# Tuning a nanobody against a ComGF family protein

The starting design is a 122-residue nanobody, and the prediction cannot place it on its target with any confidence. That target is a ComGF family competence protein from Erysipelothrix sp. HDW6A, possibly a single domain of it.

Target sequence: MTSLLLLSNSLLKVMLNTQVPTISQEELFKVQLLQSLSRASNIMYEDNEISYNYNNDVFVIKQHKSRIIREPGYEILLEGVLSFTANTNFVRVCAKDGCFEIE

Starting nanobody: QVQLAESGGGLVQAGGSLRLSCAASGRNLRIYTMGWFRQAPGKERDFVAGINWRTGKTYYADSVKGRFTITRDNYKNTLYLQMDSLKPEDTAVYYCKGYLALPGDKRIRKVWGQGTLVTVSS

Predicted starting complex, target first:
């Protein structure tokens, strides 16, 4: 169990605003994704997009340009993205500095 | 079978207005969320506006806030986009997208319309 899953939304906002060097944008994205999916139902993977239900609403996490975003709306979850692959086995994000996966 | 059909595109002068419609066809559809996207020539498809169907909560791209208004009609299963104060930069093919379920189907389907062209002349 990763300790990042226990961070509150308020703490994440403080870390982003102060740019605390001990937590990367990659780790913040991982925490946000895992928190979103842990509260979700009907999680589906199609065309490298993740769709899920939360409180009877549908949300979609996908790549648009060099960003990972959440719909509806245009919430930017991660910048500097070259590729985003999402299926039932893993989520892989590649940026200029390398790739990481979430299983 | 579920289909989305856009209408209302056309040619308009800068500063003008257009209203787009997107009708969802299908009996007893469950609509979760719908939205408008646009694609200018040579560019990727961009988000314009979205709506949570149940609550009516709306979302807008920064570039259209204050000029575009997304609404829906639960009775007609129709999504609207009122576009005011149009600029040449708004020229694009506008697409409707919906997340819907057919009666008795647990799966949520992603459906795109065919697109409707909006041209804003200077």
């Amino acid at each position: 169990m990763t300790s990042l899953l226990l961070l509150s939304n308020s703490l994440l906002k403080v870390m982003l605003n102060t740019q605390v060097p001990t937590i990367s944008q990659e780790e913040l994205f991982k925490v946000q994704l895992l928190q979103s999916l842990s509260r979700a139902s009907n999680i589906m993977y199609e065309d490298n997009e993740i769709s899920y239900n939360y409180n009877n609403d549908v949300f979609v996490i996908k790549q648009h340009k060099s960003r990972i975003i959440r719909e509806p709306g245009y919430e930017i979850l991660l910048e500097g993205v070259l590729s985003f692959t999402a299926n039932t086995n893993f989520v892989r994000v590649c940026a200029k500095d390398g790739c990481f996966e979430i299983e | 079978q579920v289909q989305l059909a856009e209408s209302g595109g056309g040619l308009v002068q800068a500063g003008g207005s257009l209203r787009l419609s997107c009708a969802a066809s299908g009996r007893n559809l469950r609509i979760y969320t719908m939205g408008w996207f646009r694609q200018a020539p040579g560019k990727e498809r961009d988000f314009v506006a979205g709506i949570n169907w149940r609550t009516g909560k709306t979302y807008y791209a920064d570039s259209v806030k204050g000029r575009f208004t997304i609404t829906r009609d639960n009775y007609k299963n129709t999504l609207y986009l009122q576009m005011d104060s149009l600029k040449p930069e708004d020229t694009a093919v506008y697409y409707c997208k919906g997340y819907l379920a057919l009666p008795g189907d647990k799966r949520i389907r992603k459906v795109w319309g065919q697109g409707t062209l909006v041209t804003v002349s200077s």

Every structure and every effect on binding described here comes from a computer prediction, and nothing is measured. Residues are numbered straight along each chain, without an antibody numbering scheme. Each round makes one substitution in the best design so far.

## The CDR1 and CDR2 loops

What does T33V do in the nanobody's CDR1? With no settled pose, T33 has no known partners on the target. The calculation disfavors the change. Valine keeps threonine's branched shape and drops its hydroxyl, but the pose remains uncertain, so contacts cannot explain the result.

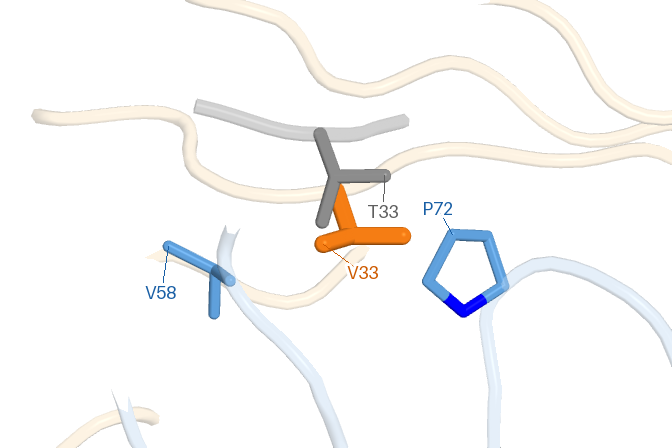
T33V near the target's V58 and P72, with the old side chain in gray, the new one in orange and target residues in blue. The close-ups each come from a single predicted structure, whose polar contacts are dashed; some don't hold up in repeat predictions, and the text doesn't count them.

How about T33K, which gives the same unplaced threonine's spot to a long, positive side chain? It too comes out behind in the prediction. There is still no reliable pose to interpret, and T33 stays.

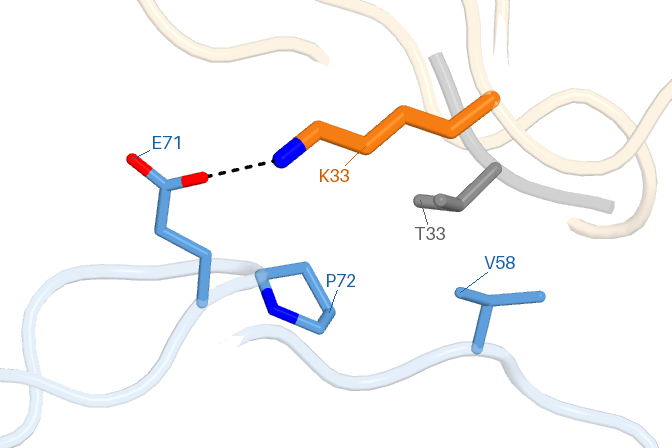
T33K with the target's V58, E71 and P72.

What happens when R54M removes a charge from CDR2? The nanobody's R54 likewise has no dependable contacts yet, and replacing it is expected to hurt. The arginine may offer something that methionine cannot, though an uncertain complex does not show what.

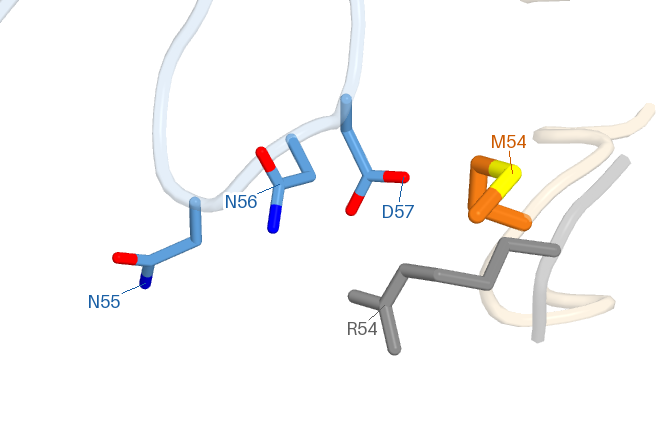
R54M beside the target's N55, N56 and D57.

Does one extra carbon matter in N52Q? The partners of this CDR2 asparagine are also unknown. The modelled interaction gets stronger, and Q52 is carried forward. The nanobody now has a credible pose, with Q52 resting against D57 in a target strand. Glutamine carries the same amide on a longer arm, and that reach probably helps it meet the surface.

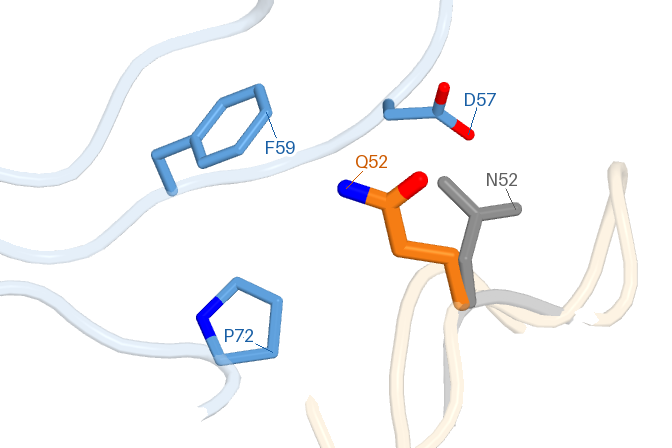
N52Q with the target's D57, F59 and P72.

## CDR3 and CDR2 at the target's strands and P72 loop

Can phenylalanine stand in for lysine in K110F? In CDR3, K110 forms a salt bridge with the target's E49. The variant falls far behind in the prediction, and the pose becomes uncertain again. An aromatic ring cannot pair with a carboxylate as lysine does, which suggests that this bridge helps anchor the nanobody.

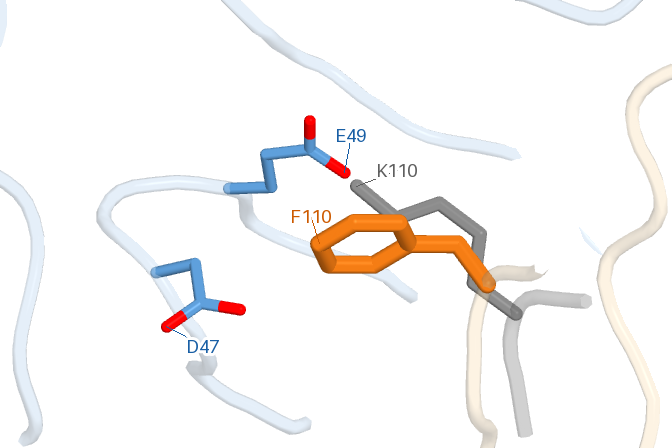
K110F near the target's D47 and E49.

And the opposite kind of exchange, Y59K? The CDR2 tyrosine lies against P72 and G73 in a target loop. The calculation strongly disfavors lysine here and no longer settles on a pose. Proline and glycine offer a good resting place for a flat ring, and a flexible, charged chain is probably a poor replacement.

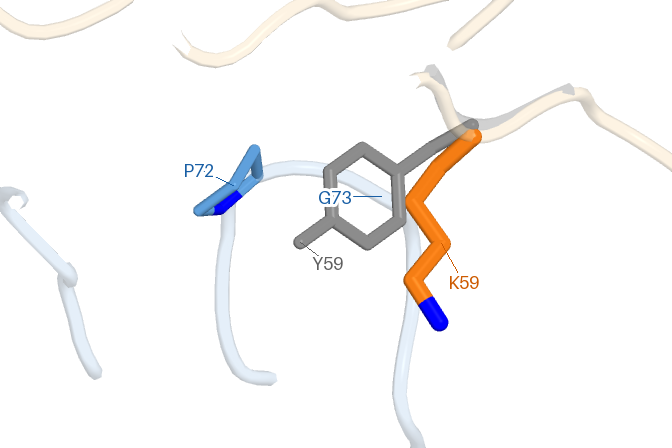
Y59K, laid onto the earlier design's pose, beside the target's P72 and G73.

What does an acid do further along the interface, in I108D? The CDR3 isoleucine nestles against the target's M44 and V58. The modelled interaction weakens, so I108 remains. Aspartate only grazes the target's N42, M44 and E46. A few contacts form elsewhere, but the nanobody's R54 loses its salt bridge to target D57, and its Y99 and K106 lose hydrogen bonds. A charge seems ill suited to these greasy neighbors.

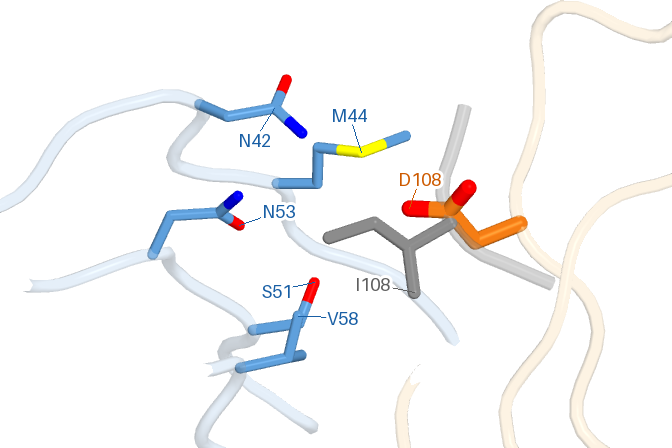
I108D among the target's N42, M44, S51, N53 and V58.

How does K97Y fare? This CDR3 lysine has mixed surroundings, making a salt bridge with the target's E71 while sitting close to the target's positive K62. The substitution is expected to hurt badly, and it leaves no trustworthy pose. The bridge is probably worth more than the nearby repulsion costs, although tyrosine's bulk could also be to blame.

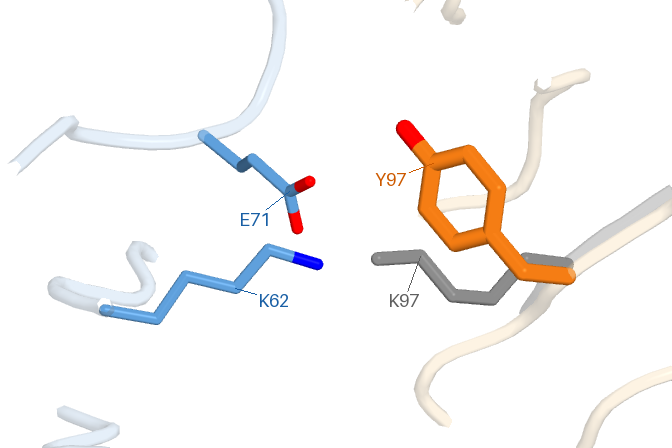
K97Y with the target's K62 and E71.

## Around the target's N56, D57 and V58

What comes of trading a ring for a small acid with Y32D? In CDR1, Y32 leans on the target's V58. The calculation favors the swap, and D32 joins the best design so far.

Aspartate still touches V58, and the larger differences lie elsewhere. The nanobody's T33 now meets V58 too, its Q52 hydrogen bonds to that residue's backbone, and its framework E44 pairs with target K65. Its R54 gives up bonds to target N55 and D57, and its K106 loses one to target N42. Removing the ring may let the loops settle differently against the strand.

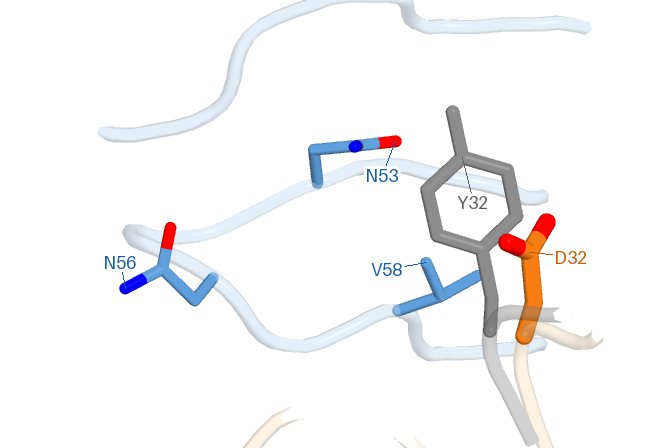
Y32D beside the target's N53, N56 and V58.

Is there a place for a ring at R54Y? The CDR2 arginine now lies against the target's N56 and hydrogen bonds to it. Tyrosine comes out behind in the prediction. It keeps the contact but loses the hydrogen bond, while the nanobody's T55 shifts its packing from target N56 to D57. Since methionine also did worse, arginine's long, polar side chain appears to suit this polar patch.

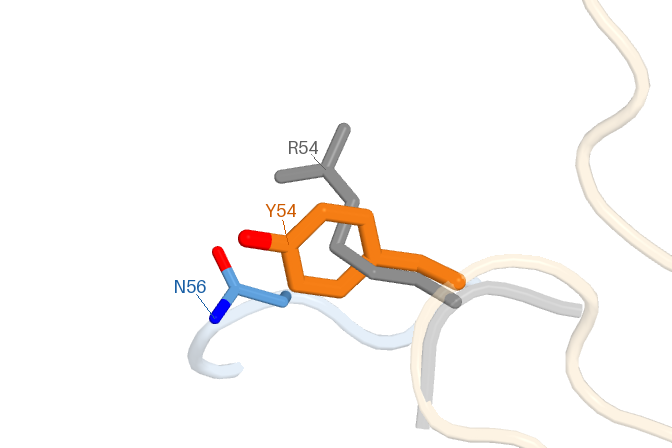
R54Y next to the target's N56.

What is a methyl group worth in T55S? The CDR2 threonine touches the target's N56 and hydrogen bonds to its D57. With serine the modelled interaction gets stronger, and S55 is kept. The bond to D57 survives, while the N56 contact and the bridge from nanobody E44 to target K65 disappear. The hydroxyl looks like the useful part, but the contacts do not explain the gain.

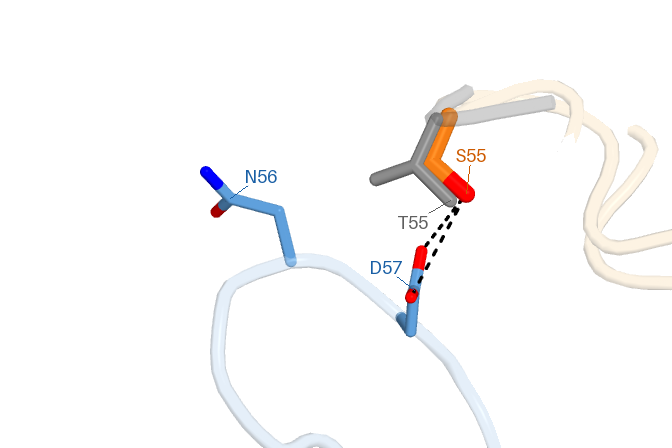
T55S with the target's N56 and D57.

Does the position of a branch matter in I108L? At this stage the CDR3 isoleucine only brushes the target's M44, E46, S51 and V58. The prediction is about the same with leucine, so I108 stays. Leucine makes similarly light contact with M44, S51 and V58. Taken with the aspartate result, this suggests that hydrophobic character counts for more than exact shape.

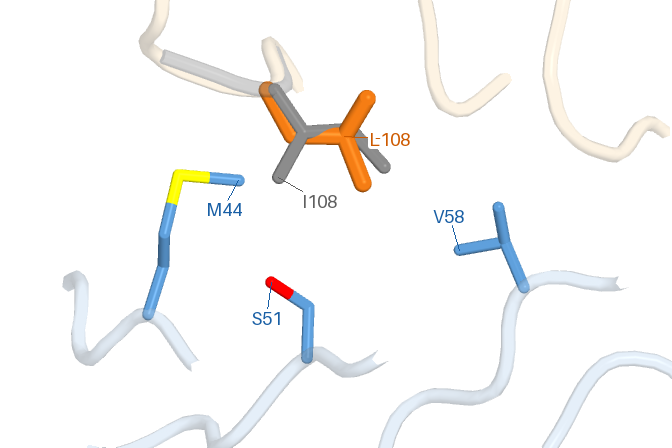
I108L near the target's M44, S51 and V58.

## Facing the target's P72 and V58

What if G50D adds a side chain where there is none? This CDR2 glycine makes only glancing contact with the target's P72. The addition is disfavored by the calculation. Aspartate does press against P72 and hydrogen bonds to the backbone of target G73, but the nanobody's T33 loses touch with target V58. Crowding, or the cost of burying a charge, may outweigh the new bond.

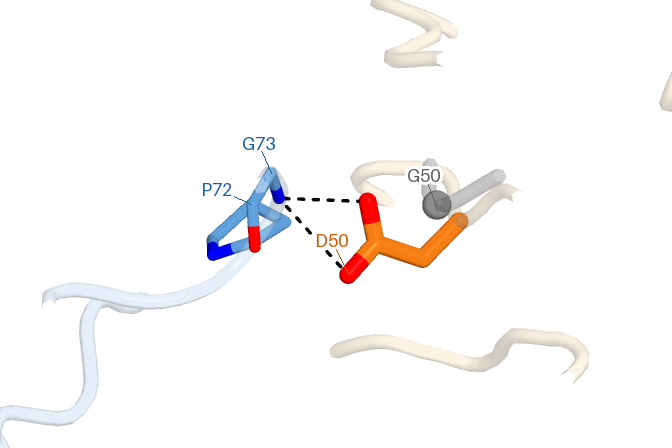
G50D beside the target's P72 and G73.

What about I51L, next door in CDR2? The isoleucine hardly reaches the target's P72. The variant comes out roughly level in the prediction and is not kept. Leucine is just as distant from P72, so this side chain probably has little role at the interface.

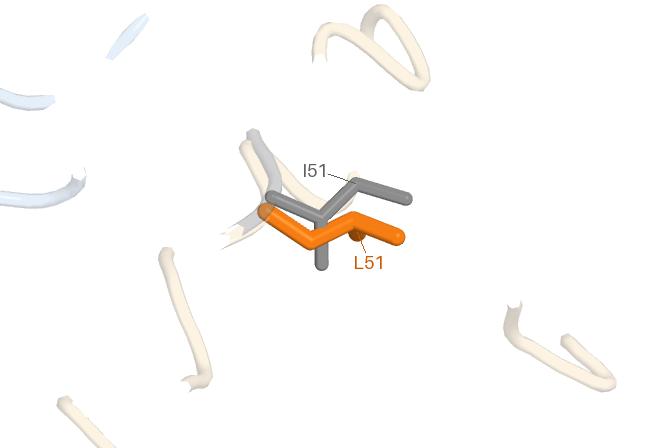
I51L, with no target residue close enough to be drawn.

How does a shorter side chain do in T33A? The CDR1 threonine now touches both V58 and P72 on the target. Alanine is expected to help, and it is carried forward.

A33 touches only P72, but the nanobody's Y99 gains packing against target E71 and P72, and its R107 reaches target M44. Y99 gives up a hydrogen bond to target E49, and nanobody K110 is no longer close to the like-charged target K62. A smaller residue probably leaves room for Y99 to settle in, which would also fit the earlier results with valine and lysine.

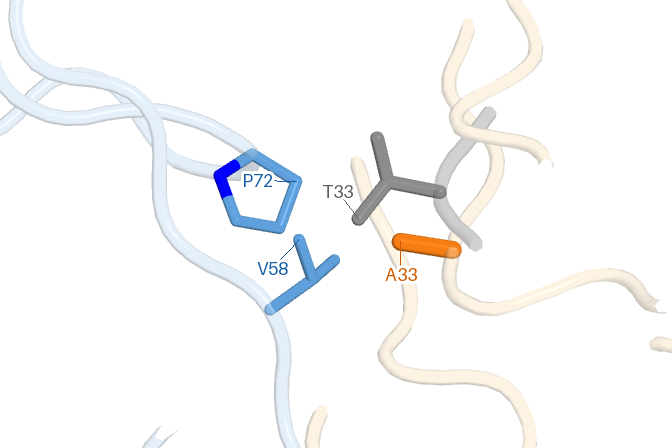
T33A with the target's V58 and P72.

Does the charge at position 32 matter, as D32M can show? The CDR1 aspartate rests on the target's V58. The modelled interaction is essentially unchanged, and D32 stays. Methionine keeps the V58 contact, though nanobody R45 loses a backbone hydrogen bond with target H64 and nanobody I108 leaves target S51. With two such different residues faring alike, the earlier gain more likely came from removing tyrosine than from adding an acid.

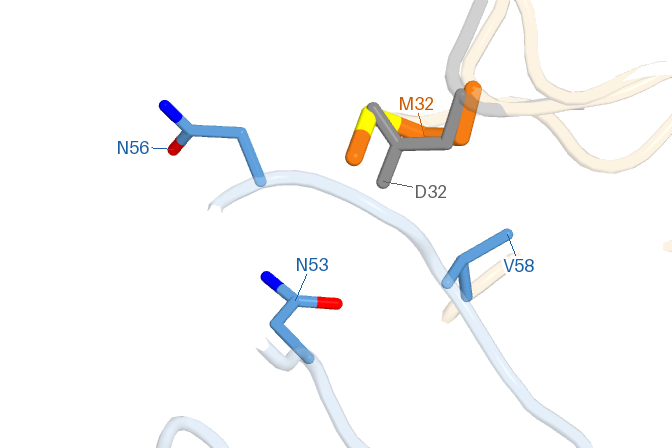
D32M near the target's N53, N56 and V58.

What does a larger hydrophobic residue bring in A33L? The CDR1 alanine sits against the target's P72. The calculation disfavors leucine by a wide margin. It still touches P72, but the nanobody's Y99 loses its packing against target E71 and P72, and its R54 leaves target N56. The likely cause is bulk in a tight space, consistent with alanine being the smallest and most favored residue tried here.

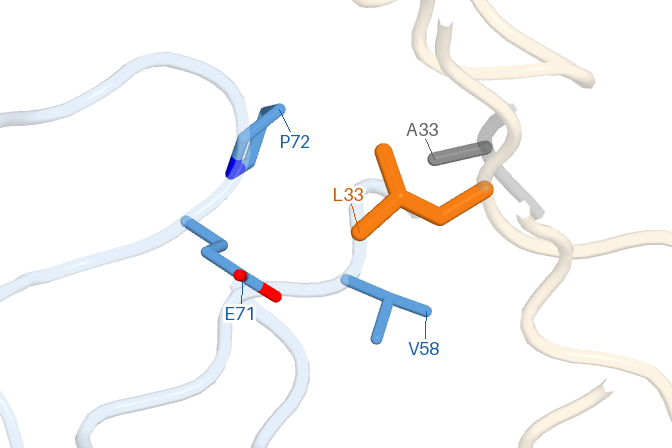
A33L among the target's V58, E71 and P72.

## The whole interface

The best design overall carries Y32D, T33A, N52Q and T55S. It comes out far ahead of the start in the prediction, and its interface is modelled with confidence.

Final nanobody: QVQLAESGGGLVQAGGSLRLSCAASGRNLRIDAMGWFRQAPGKERDFVAGIQWRSGKTYYADSVKGRFTITRDNYKNTLYLQMDSLKPEDTAVYYCKGYLALPGDKRIRKVWGQGTLVTVSS

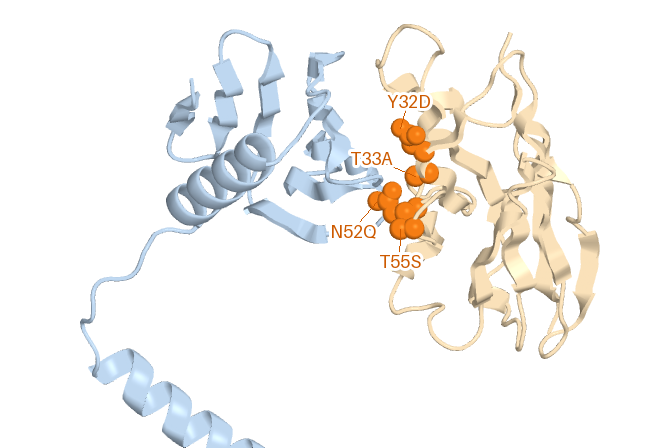
The final complex, with the target in pale blue, the nanobody in pale orange and the side chains that differ from the start as orange spheres.

What does this target want from a binder? The predictions favor close packing around its V58 and P72. The nanobody's Y99 spans target V58, V60, E71 and P72 and hydrogen bonds to E71, while its aromatic Y59 covers target P72 and G73. Nearby positions do best when small, with alanine at 33 and glycine at 50. Position 32 accepts aspartate or methionine, and 108 suits isoleucine or leucine.

Around that core, the predictions favor lysines at nanobody positions 97 and 110, paired with the target's E71 and E49. Along target N56 to V58, they favor polar CDR2 residues: glutamine at 52 to reach the backbone, arginine at 54 and a small hydroxyl at 55. The framework also takes part, with F47 against target G73 and Y74, R45 bonded to target H64, and D46 bridging to target K65, although no round tests these.

The changes expected to hurt most are aromatic rings in place of either lysine, lysine in place of Y59, and bulk at 33. An acid at 50 or 108, or methionine or tyrosine at 54, is also disfavored.